# Substitutions in a minibinder for a DUF2917 protein

The binder covers a patch of strands on a DUF2917 domain-containing protein from Actinomycetes, where nonpolar side chains lie beside largely acidic loops. All structures and binding outcomes here are computational estimates, and none has been measured.

Target: MPLVAEDFRHPGAARLEEERGVKLKHGDGHVWLTDATELSDCADASNIAIEARTGVFCFKSDTKSGYLTLELPDTFNIWTQDRPVRATLTAEGKSTVVDAPADELTPVGESGDTGLRSALVEIRVTG

Starting binder: DKDADLFNKLFKKTLRKRGINDLVDEFEAFYQRVKAMGLGYTDVPIALIKKLNEIIQDHKRRQ

A model of the two together, with the target as the first chain:
């Protein structure tokens, strides 16, 4: 039963990769990228804002346990509201897991503990 | 700038939630310094978030 949800492809992935430089892969259908490109437009309780060198990526979740796999280069900050997140990032071939509590800014990658320019590869809503 | 004001508010909220109220003035001073340096568009947010991380880690070491 859980295996079906892991094969959900993100809608519009090819277009979004070309237009926004983010590779959106698979998820359970409960975490997705919205059209918002500024923090002030990503201020709903269900939003998860990801900041990368290329801009602001505003995700939304309609559940407490959703996930999405992706590739977003140069991610340095996570802004969570009601949806805390466990993020997986890669730098120099290694994975790092960062827990972003609700209602906080959470430094990651270049601005975080590793100091390395990092790609975000998984968003998992944890509560 | 509207996004800059939002960043500043969110930084302070993050510090207060972590109990780091005594270092809010240090962050504000750093914020003003970075604005004055004329860094490129993307370098300002990266530097601000890096300073936030430094404040959080320094606070943990002092506790």
């Amino acid at each position: 039963m859980p295996l079906v949800a892991e094969d959900f492809r993100h809608p519009g992935a090819a277009r979004l990769e070309e237009e926004r430089g983010v590779k959106l892969k698979h998820g359970d259908g409960h975490v997705w990228l919205t059209d918002a490109t500024e923090l002030s437009d990503c201020a709903d309780a269900s939003n998860i804002a990801i900041e990368a060198r290329t801009g602001v990526f505003c995700f939304k979740s309609d559940t407490k346990s959703g996930y999405l796999t992706l590739e977003l280069p140069d991610t340095f900050n996570i802004w969570t509201q009601d949806r805390p997140v466990r993020a997986t990032l890669t730098a120099e071939g290694k994975s790092t897991v960062v827990d972003a509590p609700a209602d906080e800014l959470t430094p990651v990658g270049e601005s975080g503990d590793t100091g390395l320019r990092s790609a975000l590869v998984e968003i998992r809503v944890t509560g | 700038d509207k996004d800059a004001d939002l960043f500043n508010k969110l930084f302070k909220k993050t510090l207060r939630k972590r109990g780091i109220n005594d270092l809010v003035d240090e962050f504000e001073a750093f914020y003003q310094r970075v604005k004055a340096m004329g860094l490129g568009y993307t370098d300002v947010p990266i530097a601000l978030i890096k300073k936030l991380n430094e404040i959080i880690q320094d606070h943990k070491r002092r506790q």

The 63-residue binder meets this patch with helices 1 and 3. Below, “position” always refers to the binder, while names such as L105 denote target residues. Each variant is built on and compared with the template, the best design so far.

## N to H at position 53

In helix 3, N rests against P107 and G112 and hydrogen-bonds to D113. Does the binder bind better with H?

Result: No, predicted binding is about the same, and the template stays. H keeps these contacts and adds S111, but position 46 loses its backbone hydrogen bond to S111, perhaps offsetting the gain.

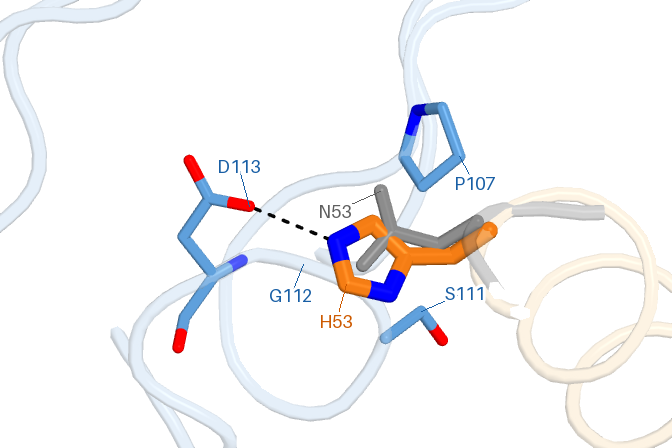
N (gray) to H (orange) at position 53, with target P107, S111, G112 and D113 in blue. Each close-up shows one of several predicted models, with close polar atoms joined by dashes; a bond that most other predictions lack is treated as absent in the text.

## T to E at position 14, I to N at 49, N to K at 53

T hydrogen-bonds to the L105 backbone, I touches F76, N77, P107 and S111, and N bonds to D113. Do these substitutions strengthen binding?

Result: No, predicted binding gets weaker, and the template stays. The binder docks differently, with E against L39 and W79, N bonded to N77 and S111, and K paired with E104. Losing nonpolar contact with F76 may contribute.

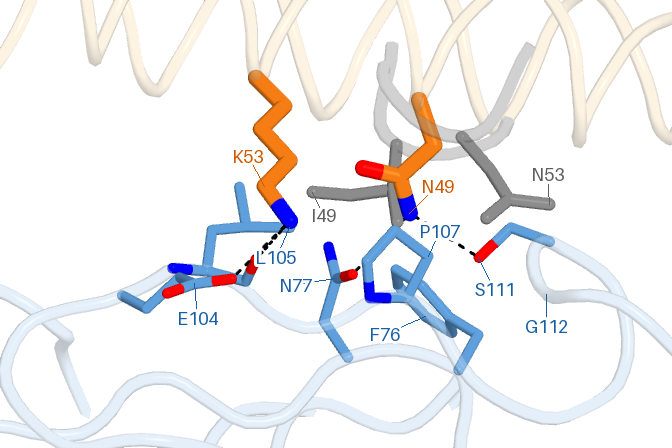
I to N at position 49 and N to K at 53, with target F76, N77, E104 and S111.

## F to A at position 11

In helix 1, F lies against L105. Is binding impaired by A?

Result: Not at all; predicted binding is enhanced, and this becomes the template. A hardly reaches L105, while position 14 gains contact with E104. Removing the bulky ring may let the helix settle better.

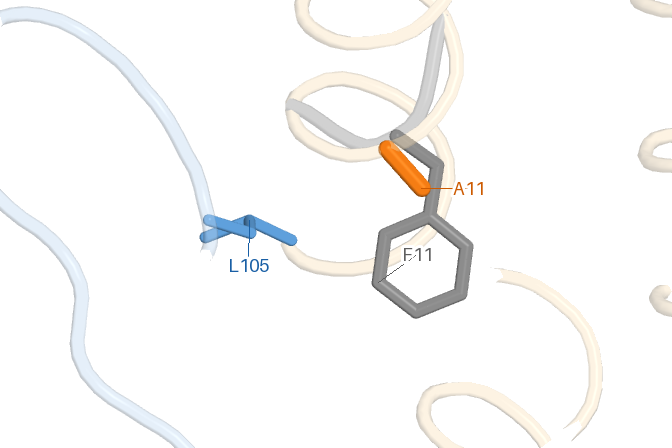
F to A at position 11, with target L105.

## L to Y at position 10, N to S at 53

L touches W79 and L105, and N meets P107, G112 and D113. What do these substitutions do to the strength of the complex?

Result: They weaken it greatly in the prediction and are dropped. Y keeps both partners, while S keeps P107 and bonds to the S111 backbone. Crowding by Y or loss of the D113 bond could be responsible.

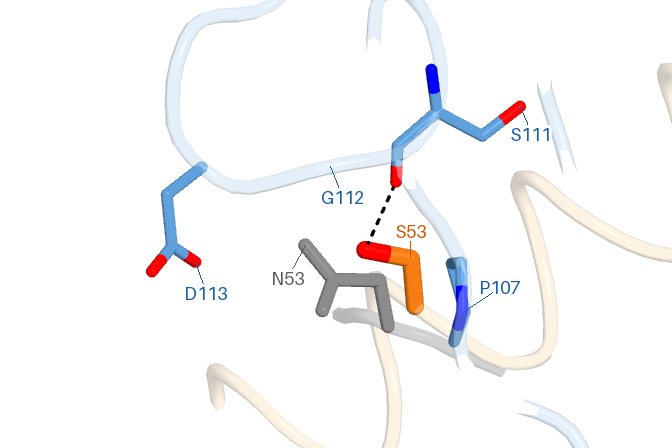
N to S at position 53, with target P107, S111, G112 and D113.

## F to Y at position 7, K to E at 9, D to N at 43

F touches L39 and E51, K has no lasting target contact, and D grazes R53. How does this variant fare against the template?

Result: It is predicted to fare better, and all three substitutions carry forward. Y keeps both contacts and adds a hydrogen bond to E51, though positions 46 and 53 each lose one. The new bond may help, but no substitution is tested alone.

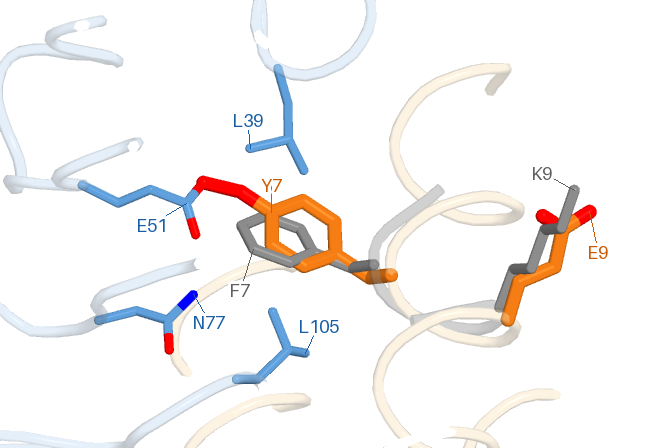
F to Y at position 7 and K to E at 9, with target L39 and E51.

## Y to K at position 7, I to L at 46, N to P at 53

Y meets L39 and E51; I touches R53, F76 and E110; N touches P107, S111 and G112. Does the binder bind better with these substitutions?

Result: No, predicted binding is far worse, and the template stays. K forms a salt bridge with E51 and L keeps the old partners, but P retains only P107. Lacking a backbone NH, P may disrupt helix 3.

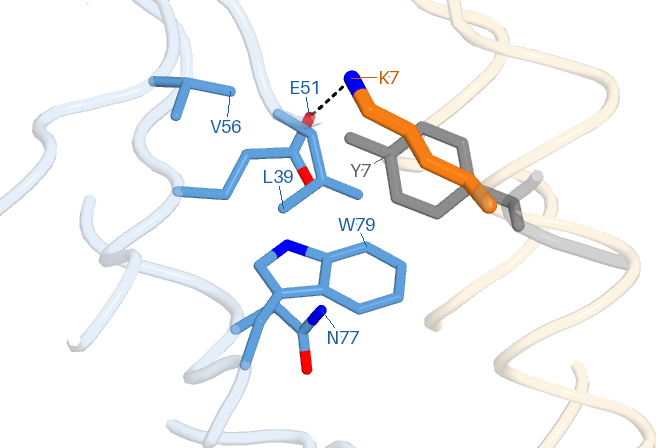
Y to K at position 7, with target L39, E51 and W79.

## L to Y at position 6

In helix 1, L sits against L39 and S40. Does Y strengthen binding?

Result: No, modelled binding gets weaker, so L stays. Y adds contact with W79, and positions 46 and 53 regain their hydrogen bonds. These contacts do not explain the decline.

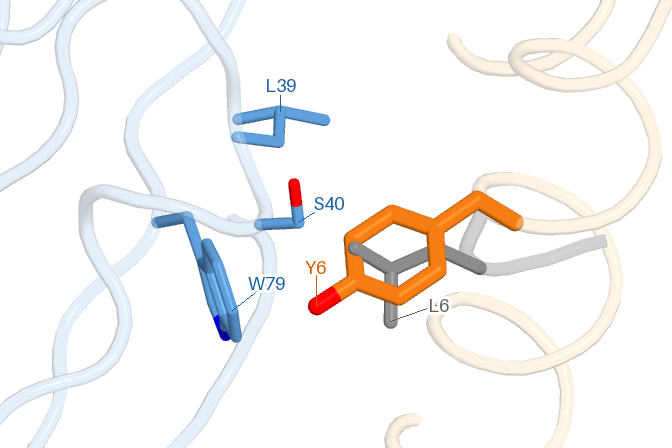
L to Y at position 6, with target L39, S40 and W79.

## K to I at position 17, N to E at 43, I to D at 46

K bonds to the A102 backbone and touches E104, N grazes R53, and I meets R53, F76 and E110. Is binding impaired by these substitutions?

Result: Yes, predicted binding is severely impaired, and the template stays. The variant cannot be placed reliably, so its contacts are unknown. A negative D beside nonpolar F76 and acidic E110 is one plausible cause.

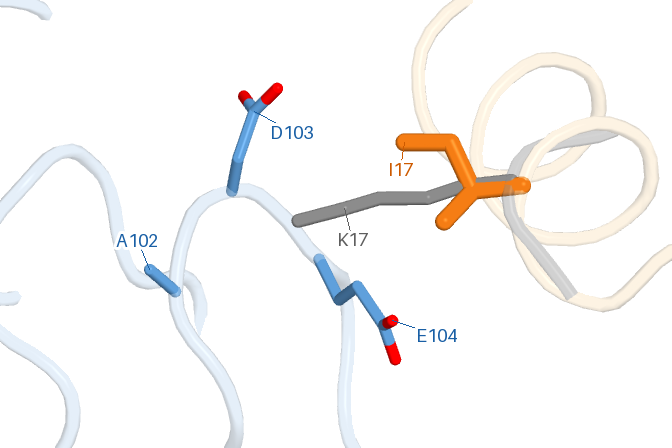
K to I at position 17, overlaid on the template's pose, with target A102, D103 and E104.

## Y to L at position 7

Y touches L39 and hydrogen-bonds to E51. What does L do to the strength of the complex?

Result: It strengthens the modelled complex and joins the template. L touches L39, E51 and now L105, while position 3 gains contacts with E38 and L39. Nonpolar fit seems to matter more here than the lost hydrogen bond.

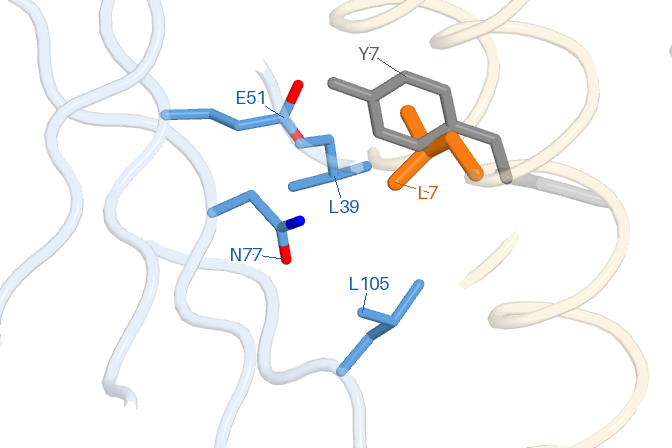
Y to L at position 7, with target L39, E51 and L105.

## D to A at position 3, L to I at 6, T to D at 14

D bonds to the backbones of L39 and S40, L touches both residues, and T meets E104 and the L105 backbone. How does this variant fare?

Result: It is predicted to fare far worse and is dropped. The binder shifts, and none of the three new residues holds a steady contact. Losing hydrogen bonds at two points along helix 1 may unseat it.

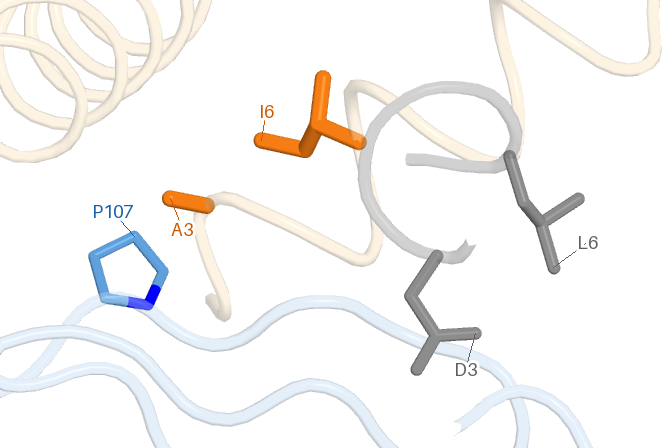
D to A at position 3 and L to I at 6, with target P107 and the template overlaid on the new pose.

## Q to L at position 57

In helix 3, Q hydrogen-bonds to D113. Does the binder bind better with L?

Result: No, computed binding is about the same, so Q stays. L only brushes D113, suggesting that this bond contributes little.

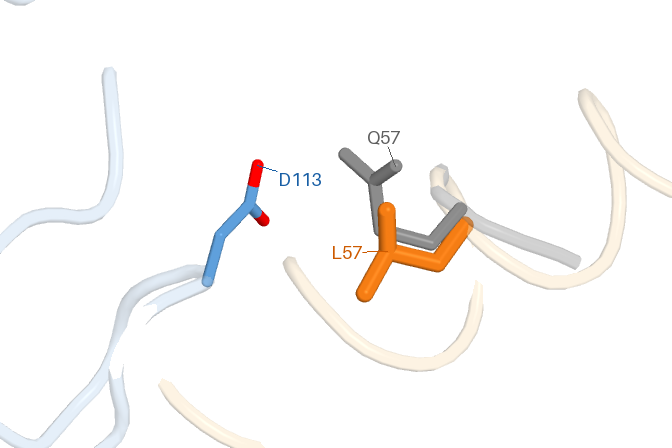
Q to L at position 57, with target D113.

## L to I at position 7, K to H at 17, L to K at 52

Position 7 touches L39, E51 and L105, position 17 meets A102 and E104, and position 52 covers L105 and P107. Do these substitutions strengthen binding?

Result: No, predicted binding gets much weaker, and the template stays. The binder docks differently, with K salt-bridged to E51 and no lasting contact for I or H. Putting a charge against a nonpolar patch may drive the rearrangement.

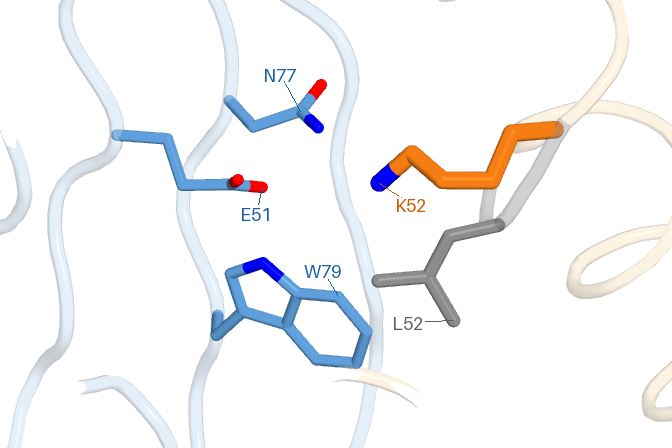
L to K at position 52, with target E51, N77 and W79 and the template overlaid on the new pose.

## D to E at position 3, P to A at 45

D lies against like-charged E38 and bonds to the L39 and S40 backbones, while P touches F76. Is binding impaired by these substitutions?

Result: Not at all; predicted binding is enhanced, and both carry forward. E keeps those bonds and adds another to S40, A still touches F76, and Y at position 41 now bonds to E51. The longer reach of E or the helix-forming tendency of A could explain the gain.

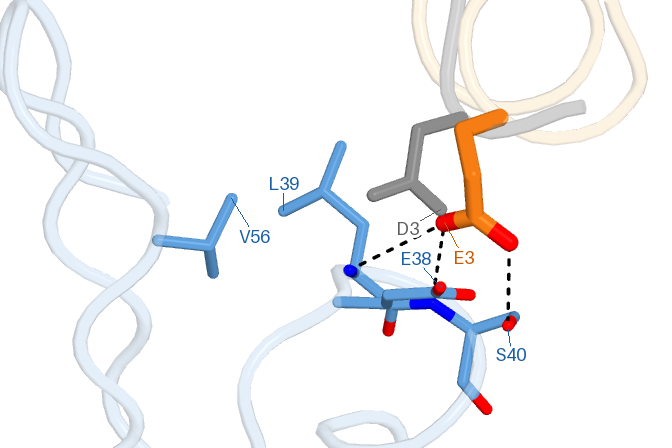
D to E at position 3, with target E38, L39 and S40.

## K to Q at position 17, Q to M at 57

K meets E104 and the A102 backbone, and Q bonds to D113. What do these substitutions do to the strength of the complex?

Result: Nothing notable is predicted, and the template stays. The new Q bonds to the D103 backbone and M rests on D113, apparently an even exchange.

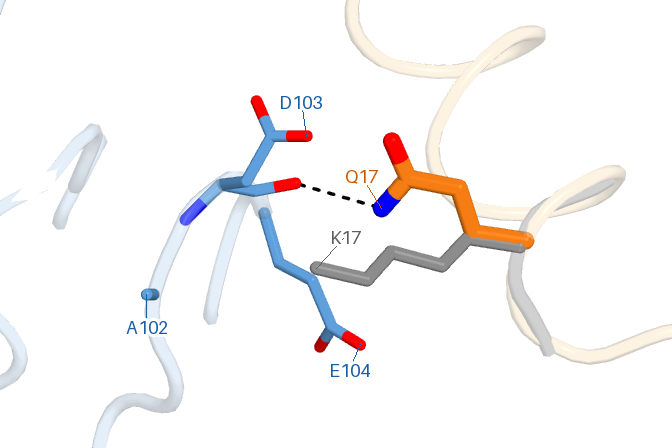
K to Q at position 17, with target A102, D103 and E104.

## K to Y at position 50

In helix 3, K touches S111. How does the Y variant fare?

Result: It is expected to fare about equally, so K stays. Y also touches only S111, and its ring seems to add nothing.

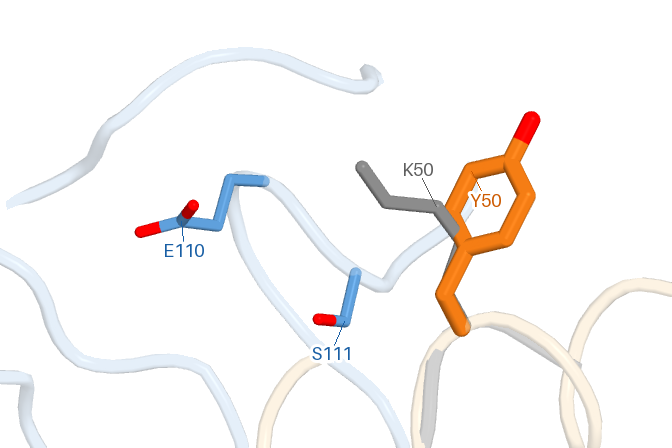
K to Y at position 50, with target E110 and S111.

## A to K at position 29

In helix 2, A makes no lasting target contact. Does the binder bind better with K?

Result: No, predicted binding is about the same, so A stays. K finds no partner either, probably because it lies too far from the interface.

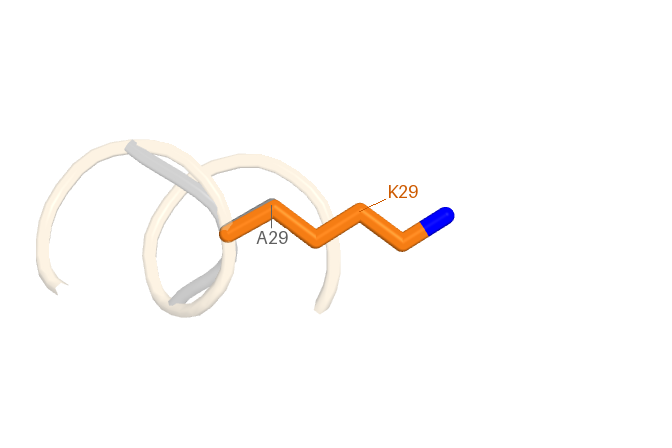
A to K at position 29, with no target residue close enough to draw.

## What the target wants from a binder

The best design is predicted to bind far better than the start. It carries D to E at position 3, F to L at 7, K to E at 9, F to A at 11, D to N at 43 and P to A at 45.

Final binder: DKEADLLNELAKKTLRKRGINDLVDEFEAFYQRVKAMGLGYTNVAIALIKKLNEIIQDHKRRQ

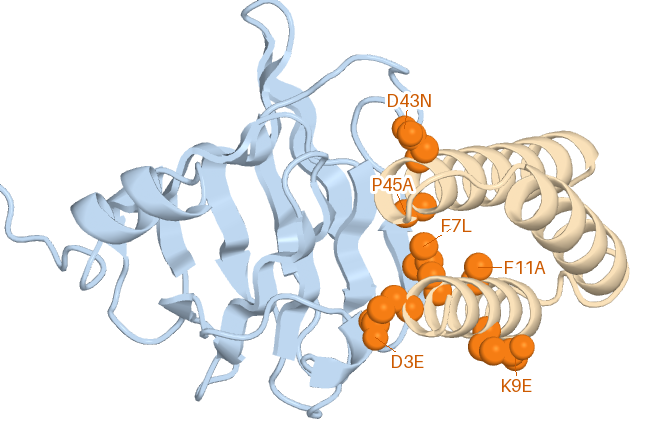
The final complex, with the target pale blue, the binder pale orange and substituted side chains as orange spheres.

The predictions favor an aliphatic center. L at positions 6, 7, 10 and 52 covers L39, W79, L105 and P107, while I at positions 46 and 49 covers F76. Small A suits position 11.

Around this center, the favored design uses polar side chains to grip the target's backbone: E at position 3, T at 14 and K at 17. K at position 13 and R at 18 form salt bridges with D103 and E104, though neither is varied. Positions 29, 50 and 57 tolerate the substitutions tried, and position 53 accepts H.

The predictions disfavor Y relative to L at positions 6 and 7, and F at position 11. Less certainly, because these substitutions come in groups, they argue against acids at positions 14 and 46, Y at 10, N at 49, K at 52, and P or S at 53.